The target is a plastocyanin-like domain-containing protein from Sistotremastrum.

Target sequence: MPSLTTAYEVLLEVTNDTSDPITVEILREGIVWNSGPVILLRPHEGLTLILEAGSTYKYTFKNTNARVANVKVRSWRDLNLGVMDVFPSTMPSRMPGIGAVTVQPVEGVTINYIHRDVRSCPPS

Starting minibinder sequence: MREIKNLIAEELKEPGARLQILVRPMRNSDGNVYEAYVYVYKDGEVRIYEAIIRGREVEIYRLQ

Co-folded model of the target and the binder:
């Protein structure tokens, strides 16, 4: 049943359940230059995304290995998301050369991984 | 904490705006202090604020 006339908020609780820090940025629409504040999420820290139920919101997660995940959220219920759901320990360090990879770790969350091959090259 | 969204919306007084809010506990606080980042979408523009929430008191600062 689609959300009809009742507007309400849902909460996405993000917990860094890994031993590495990550950053979160709000992706803003219609603007193509630098993003706003960069929120550091240390190991075991959490944050809450306050969402209108049924609306789509986008965020960028980055880890210490220069991996970038665009996280799209659309939900009618409260959600929990761990950083391990975004950057699993089994994730390949190099993405395929064709397009972005998309996964849905939990209902309501879709992740597009941005191809970034620079750090896998020897020029460091 | 849905109440935090309502407190922020009351302080901003931006009817019809869509809000995109990220909230976390403030580091080195005694609890009940939260920091938030608020993107306000209205009339094709985006404004960015930081909010500090102490109990029911909200301080809002424009970032962009």
């Amino acid at each position: 049943m689609p959300s009809l006339t009742t507007a309400y908020e849902v909460l996405l609780e993000v917990t860094n359940d890994t031993s590495d820090p990550i950053t979160v940025e709000i992706l803003r629409e219609g603007i193509v230059w630098n993003s706003g504040p960069v929120i550091l999420l240390r190991p075991h820290e959490g944050l809450t995304l306050i969402l209108e139920a049924g609306s789509t919101y986008k965020y960028t997660f980055k880890n210490t290995n220069a991996r970038v995940a665009n996280v799209k959220v659309r939900s009618w219920r409260d959600l929990n998301l761990g950083v391990m759901d975004v950057f699993p320990s089994t994730m390949p360090s190099r993405m395929p050369g064709i397009g972005a990879v998309t996964v849905q770790p939990v209902e309501g969350v879709t992740i597009n991984y941005i191809h970034r091959d620079v750090r896998s090259c020897p020029p460091s | 904490m849905r109440e935090i969204k309502n407190l922020i919306a009351e302080e901003l007084k931006e009817p019809g705006a869509r809000l995109q809010i990220l909230v976390r506990p403030m580091r080195n606080s005694d609890g009940n202090v939260y920091e938030a980042y608020v993107y306000v979408y209205k009339d094709g523009e985006v404004r960015i604020y930081e909010a500090i929430i102490r109990g029911r008191e909200v301080e809002i600062y424009r970032l962009q």

All structures and binding effects here are computed, and it would take experiments to confirm them.

What's the verdict on Arg18Ile, in the binder's first strand, where the arginine only grazes target Thr56 and Tyr57? Neutral: predicted binding is about the same, and the starting design remains the parent sequence. The isoleucine just brushes target Glu52, so one marginal contact seems to replace another.

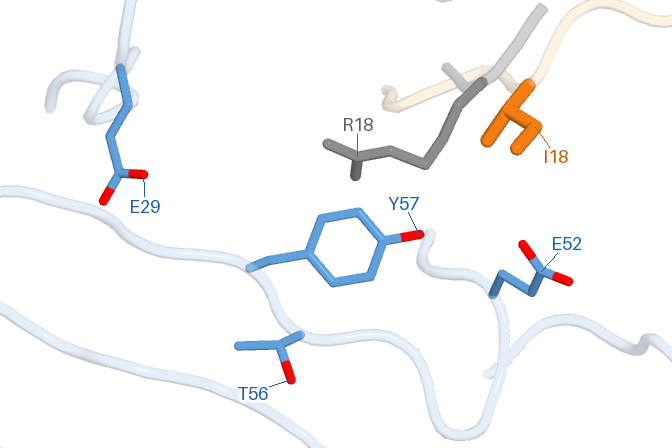
Arg18Ile near target Glu52, Thr56 and Tyr57, with the old side chain gray, the new one orange and target residues blue. Only one of the repeated predictions is pictured each time, with dashes for its possible hydrogen bonds; a bond that most other predictions lack is treated as absent in the text.

Does Lys5His + Leu22Gln + Val23Phe make the association less stable? Lys5, in the binder's helix, forms a salt bridge with target Glu9. In the first strand, Leu22 rests against target Ile26, Ile39, Leu47 and Leu49, while Val23 pairs its backbone with target Thr48 and touches Ile50. Yes, the modelled association is less stable, so the parent sequence stays. Phe23 keeps the backbone pairing, but His5 loses the salt bridge and Gln22 loses target Ile26. A polar amide may sit poorly in that hydrophobic patch, though no single change can be blamed.

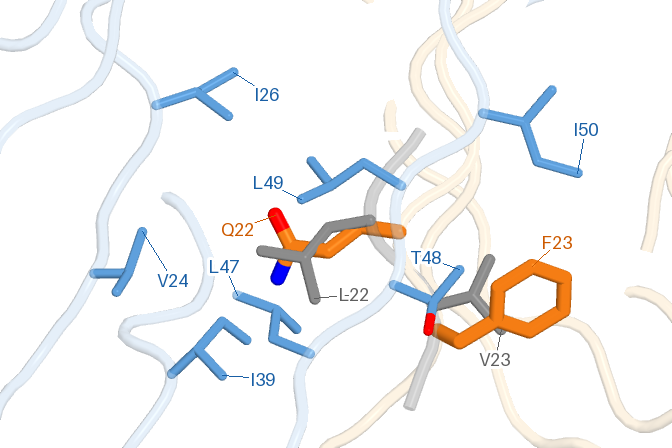
Leu22Gln + Val23Phe beside target Ile26, Ile39 and Leu47 through Ile50.

Would you expect Met1Phe to help the binder engage, given that its terminal methionine lightly touches target Leu11, Thr48 and Ile50? No, it is predicted to hinder engagement and is dropped. The ring lies more fully against all three, while binder Tyr39 loses target Arg28. These contacts do not clearly explain the result.

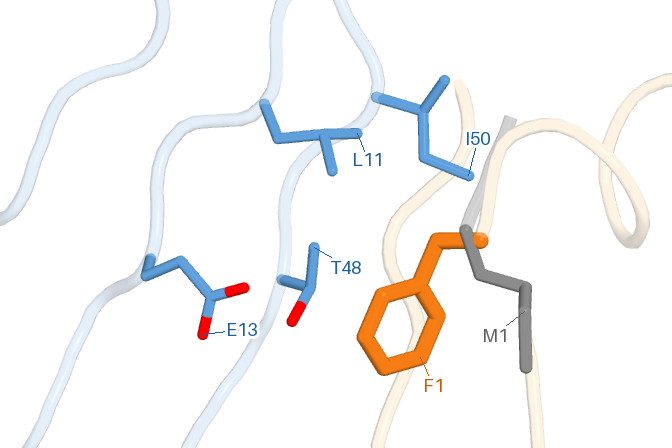
Met1Phe beside target Leu11, Thr48 and Ile50.

What's the verdict on Tyr39Gly + Ile48Ala + Gln64His? Binder Tyr39, in the second strand, covers target Ile26, Arg28 and Pro37. Binder Ile48, in the third, also meets Pro37, and the terminal Gln64 hydrogen-bonds to Arg28. Unfavourable, with weaker predicted binding, so we keep the parent sequence. None of the replacements holds a steady contact. Glycine and alanine are probably too short to cover this surface.

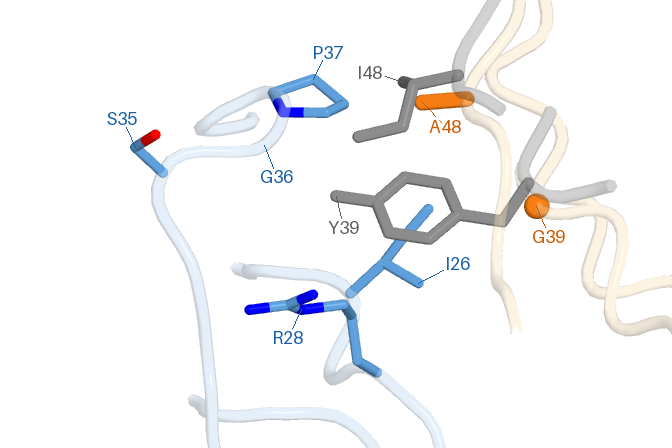
Tyr39Gly + Ile48Ala near target Ile26, Arg28 and Pro37.

Does Gln20Arg + Leu22Gly + Tyr41Arg destabilize the complex? Binder Gln20 lies against target Ile26 and Tyr57, Leu22 occupies the hydrophobic patch, and Tyr41 skims target Ile26 and Arg28. Yes, the computed association is far less stable, and the set is discarded. The binder shifts position. Arg20 finds a salt bridge with target Glu29, but Gly22 hardly reaches the patch and Arg41 has no lasting partner. Glycine may loosen the strand, and two added positive charges may be unwelcome near target Arg28.

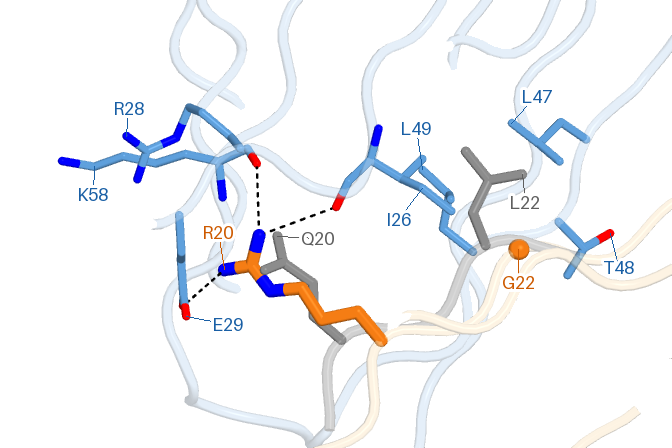
Gln20Arg + Leu22Gly near target Ile26, Arg28, Glu29 and Leu47 through Leu49.

Should Arg18Leu + Leu22Val help engagement? Again we replace the binder arginine that grazes target Thr56 and Tyr57, and the leucine in the hydrophobic patch. No, the prediction is poorer engagement, and neither change is kept. Leu18 settles against target Tyr57 and Val22 retains the leucine's partners, so the contacts leave this loss unexplained.

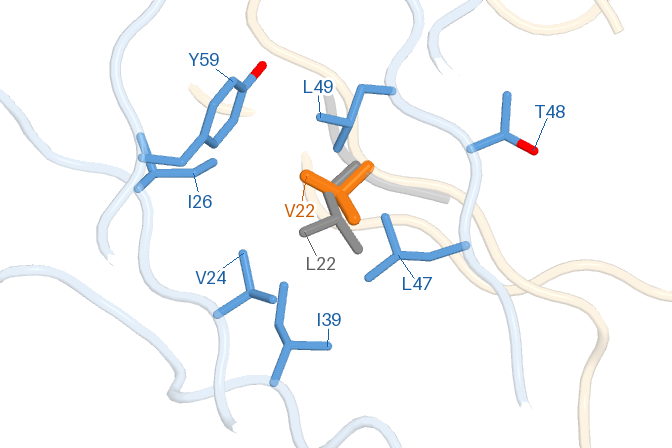
Leu22Val among target Ile26, Ile39, Leu47 and Leu49.

What's the verdict on Arg24Gln + Tyr39Trp? Binder Arg24, in the first strand, hydrogen-bonds to the backbone of target Leu40, leans on Leu47 and forms a salt bridge with Glu45. Binder Tyr39 covers target Ile26, Arg28 and Pro37. Favourable: predicted binding improves, and this becomes the parent sequence. Gln24 keeps the hydrogen bond and the Leu47 contact without the salt bridge, while Trp39 retains Ile26 and Pro37. Perhaps a neutral amide is easier to bury, or the larger ring fits better; this round cannot separate them.

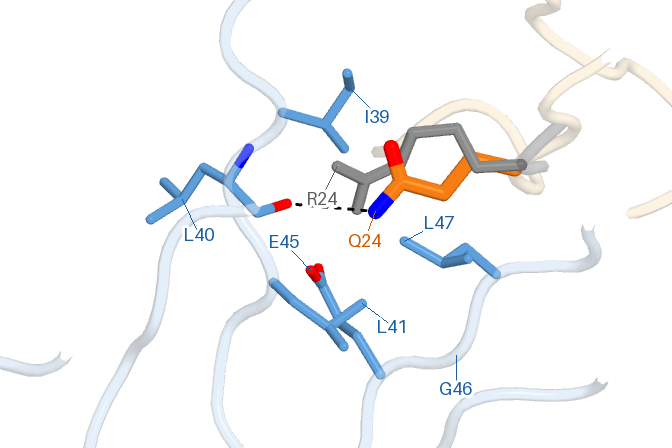
Arg24Gln near target Leu40, Glu45 and Leu47.

Does Val46Tyr, where the binder's third strand just reaches target Arg28, make the association less stable? No, predicted stability is about the same, and the valine stays. The tyrosine rests against Arg28, as aromatic rings often do with arginine, but apparently adds little.

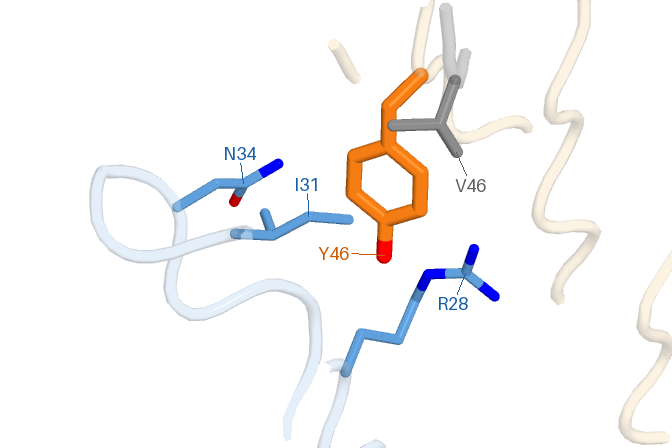
Val46Tyr near target Arg28, Ile31 and Asn34.

Would you expect Arg2Glu + Arg18Tyr + Gln24Met to help? In the parent sequence, helix residue Arg2 bonds to the backbone of target Glu9 and pairs with Asp78, Arg18 pairs with target Glu52, and Gln24 bonds to the backbone of target Leu40. No, predicted engagement is far worse, and the changes are rejected. The variant cannot be placed reliably, so its contacts are unknown. Plausibly, it suffers from removing two salt bridges and a hydrogen-bonding amide while bringing a negative charge toward target Asp78.

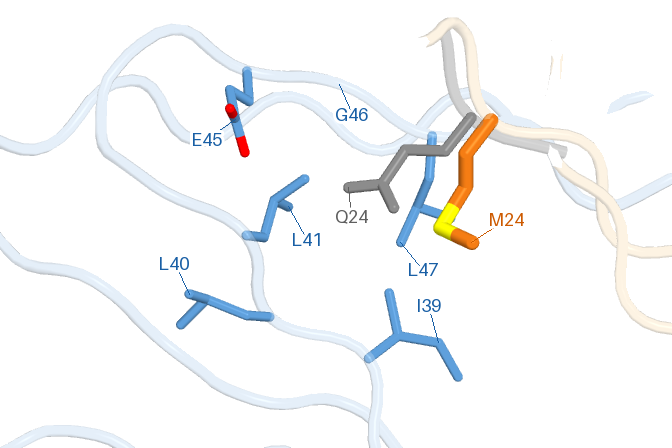
Gln24Met, laid onto the parent's pose, near target Leu40, Glu45 and Leu47.

What's the verdict on Gln20Val + Trp39Tyr? Binder Gln20 now hydrogen-bonds to target Tyr59 as well as touching Ile26 and Tyr57, and Trp39 covers target Ile26 and Pro37. Unfavourable: modelled binding weakens, and the parent sequence stands. Both replacements keep the nonpolar contacts, but valine's side chain cannot bond to Tyr59. That is a likely cost, although the smaller ring may contribute.

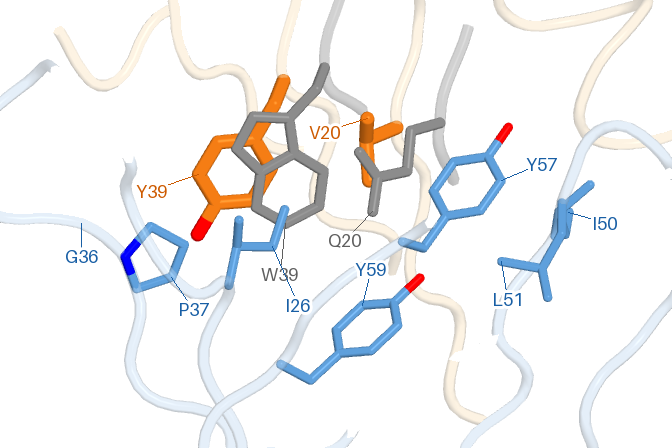
Gln20Val + Trp39Tyr near target Ile26, Pro37, Tyr57 and Tyr59.

Does Arg27Glu make the association less stable? This binder loop arginine bonds to the backbone of target Leu40 and pairs with Glu45, but also lies against the like-charged Arg42. Yes, predicted stability falls, so the arginine stays. Glu27 pairs with Arg42 but now faces the negative Glu45, and both binder positions 24 and 27 lose their bonds to Leu40. Reversing the charge seems to trade one repulsion for another while giving up a hydrogen-bond donor.

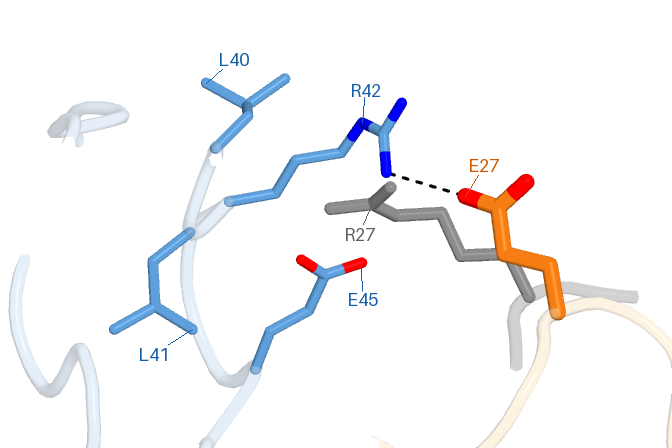
Arg27Glu near target Leu40, Arg42 and Glu45.

Would Gln20Ile + Arg27His help the binder engage, replacing the partner of target Tyr59 and that of target Leu40 and Glu45? No, engagement is predicted to be much poorer, and the pair is dropped. Ile20 touches target Ile26 and Tyr57 without the hydrogen bond, His27 makes no steady contact, and binder Gln24 again lets go of Leu40. Losing polar anchors in two places probably outweighs the few contacts gained elsewhere.

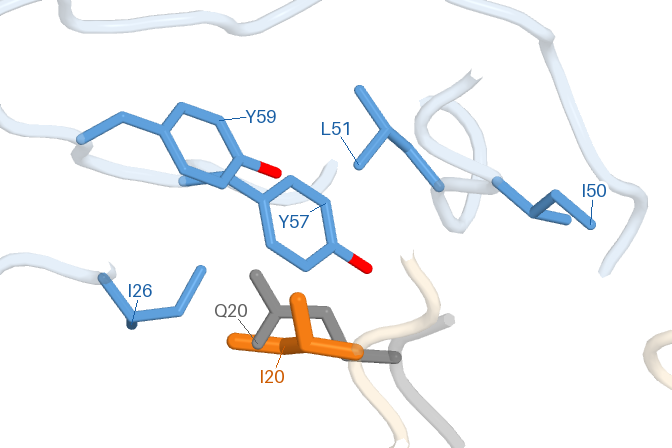
Gln20Ile near target Ile26, Tyr57 and Tyr59.

What's the verdict on Gln64Ala, at a binder terminus that now only skims target Asn34 and Gly36? Neutral, with predicted binding essentially unchanged, so the parent sequence is retained. Alanine has no regular partner, suggesting that this end contributes little.

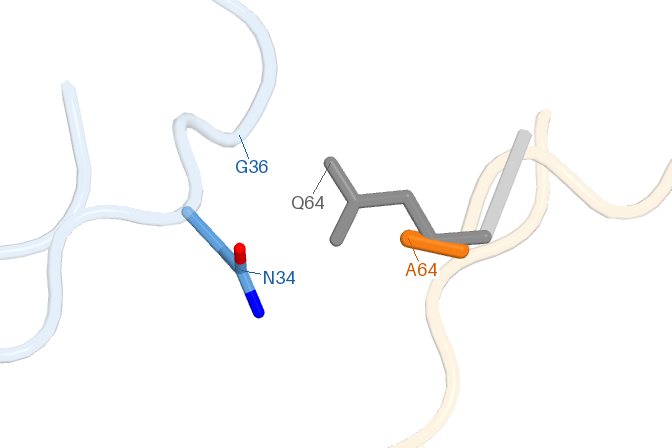
Gln64Ala near target Asn34 and Gly36.

Does Gln20Glu destabilize the association, given that the binder's glutamine touches target Ile26 and Tyr57 and bonds to Tyr59? No, the modelled association becomes more stable, and we have a new parent sequence. Glu20 keeps the hydrogen bond, lies against target Leu51, Tyr57 and Tyr59, and adds a salt bridge with Arg28. With nearly the same shape as glutamine, the carboxylate probably gains by accepting the tyrosine's hydrogen bond and complementing the nearby positive charge.

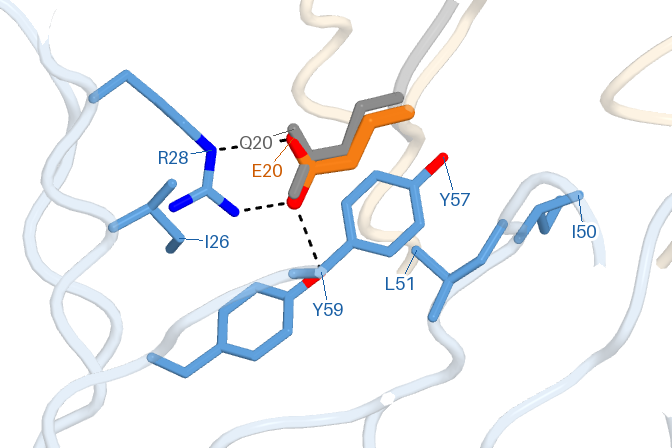
Gln20Glu near target Arg28, Leu51, Tyr57 and Tyr59.

Would you expect Leu22Ala + Trp39Leu + Gln64Asn to help? Binder Leu22 rests on target Ile39, Leu47 and Leu49, Trp39 covers target Ile26 and Pro37, and Gln64 grazes target Ile31. Yes, it is predicted to help, and all three changes enter the parent sequence. Ala22 touches the patch only lightly, Leu39 reaches target Arg28 as well as Ile26 and Pro37, and Asn64 has no steady partner. Elsewhere, binder Arg18 pairs with target Glu29, Val23 meets target Thr48, and Gln24 bonds to the backbone of target Gly46. Smaller side chains may let the binder's sheet settle closer, but the credit belongs to the set.

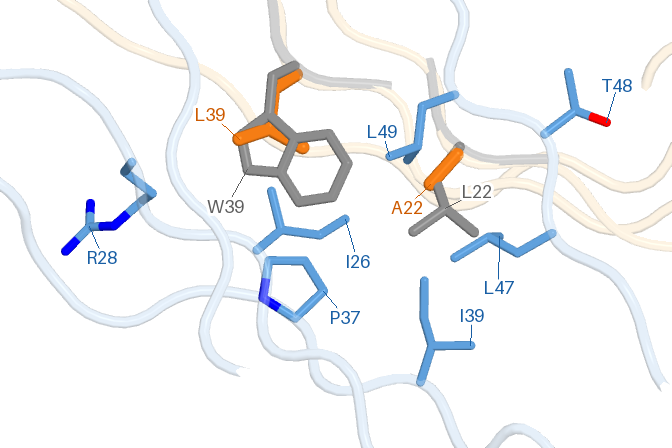
Leu22Ala + Trp39Leu near target Ile26, Arg28, Pro37, Ile39, Leu47 and Leu49.

What's the verdict on Glu20His + Ala22Leu + Arg27Leu? Binder Glu20 touches target Tyr57 and bonds to Tyr59, Ala22 skims the patch, and Arg27 holds target Leu40 and Glu45. Strongly unfavourable, with far weaker predicted binding, so the parent sequence stays. His20 preserves the Tyr59 bond and Leu22 fills out the patch, but Leu27 only brushes target Arg42 and Glu45. Binder Arg18 also loses target Glu29, Glu52 and Tyr57. The lost polar contacts are a likely cause, and the Tyr59 bond alone appears insufficient.

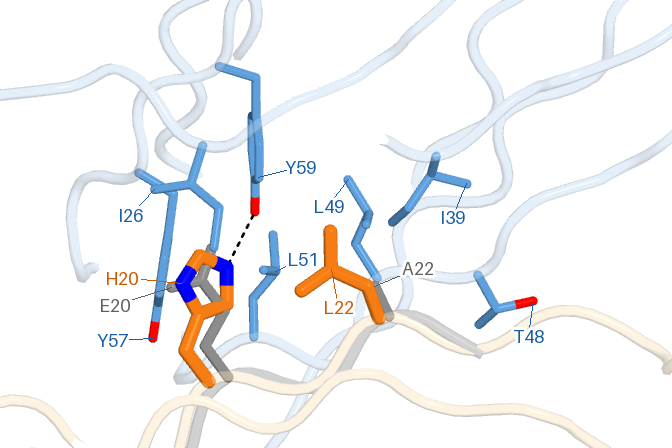
Glu20His + Ala22Leu near target Ile26, Ile39, Leu49, Tyr57 and Tyr59.

Does Glu20Leu + Asn64Leu make the association less stable, when binder Glu20 bonds to target Tyr59 and Asn64 has no regular partner? Yes, it is computed to be much less stable, and both changes are discarded. Leu20 nestles against target Ile26, Leu51, Tyr57 and Tyr59, and Leu64 reaches target Arg28. However, the Tyr59 hydrogen bond disappears, as does binder Arg18's bond to Tyr57. Extra nonpolar contact seems a poor substitute for them.

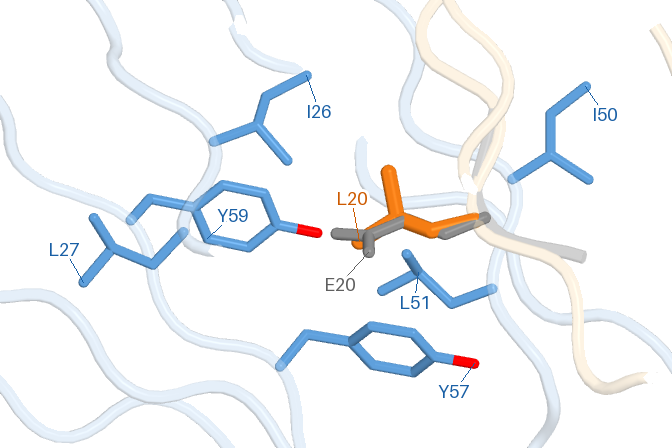
Glu20Leu near target Ile26, Leu51, Tyr57 and Tyr59.

Should Lys5Tyr + Glu59Leu help engagement? Binder Lys5 pairs with target Glu9 and touches Ile50, while Glu59, in the binder's fourth strand, makes no steady contact. No, predicted engagement seems unaffected, and the parent sequence stands. Tyr5 keeps both partners, with a hydrogen bond to Glu9 that may stand in for the salt bridge. Leu59 stays out of the interface.

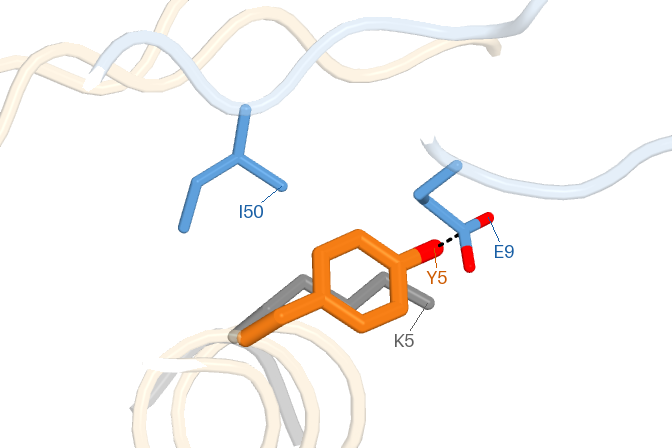
Lys5Tyr beside target Glu9 and Ile50.

The best design is therefore the one from round fifteen, with a confidently modelled interface and far better predicted binding than the start. Relative to the start, it carries Gln20Glu + Leu22Ala + Arg24Gln + Tyr39Leu + Gln64Asn.

Final sequence: MREIKNLIAEELKEPGARLEIAVQPMRNSDGNVYEAYVLVYKDGEVRIYEAIIRGREVEIYRLN

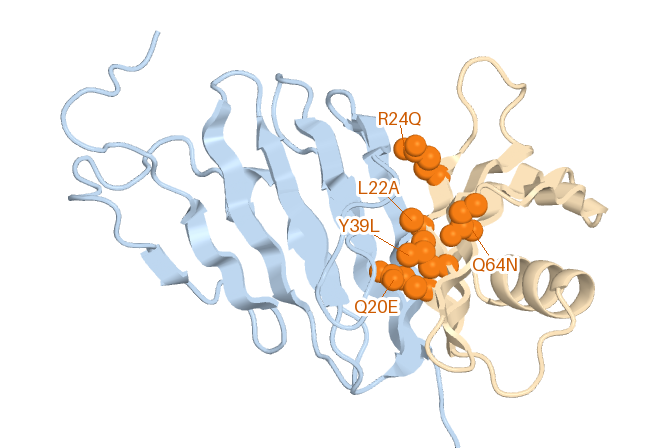
The final complex, with the target pale blue, the binder pale orange and the side chains that differ from the start as orange spheres.

So what does this target want? The predictions favor a binder strand whose Ile21 and Val23 pair through their backbones with target Ile50 and Thr48, flanked by polar anchors. The clearest preferences, each tested alone, are glutamate over glutamine at binder position 20, facing target Tyr59, and arginine over glutamate at 27, facing target Leu40 and Glu45. The best design also uses Arg18 against target Glu29, Glu52 and Tyr57, a neutral amide at 24 to bond to the target's backbone, and Lys5 against target Glu9.

Between the anchors, the predictions favor modest nonpolar side chains, though these were only tested in combination: alanine at binder position 22, and Leu39 with Ile48 over target Pro37, alongside binder Tyr37. Binder positions 5, 46, 59 and 64 appear more tolerant. The predictions argue against phenylalanine at position 1, and against combinations that put glycine at 22 or 39, make 20 hydrophobic or remove Arg27.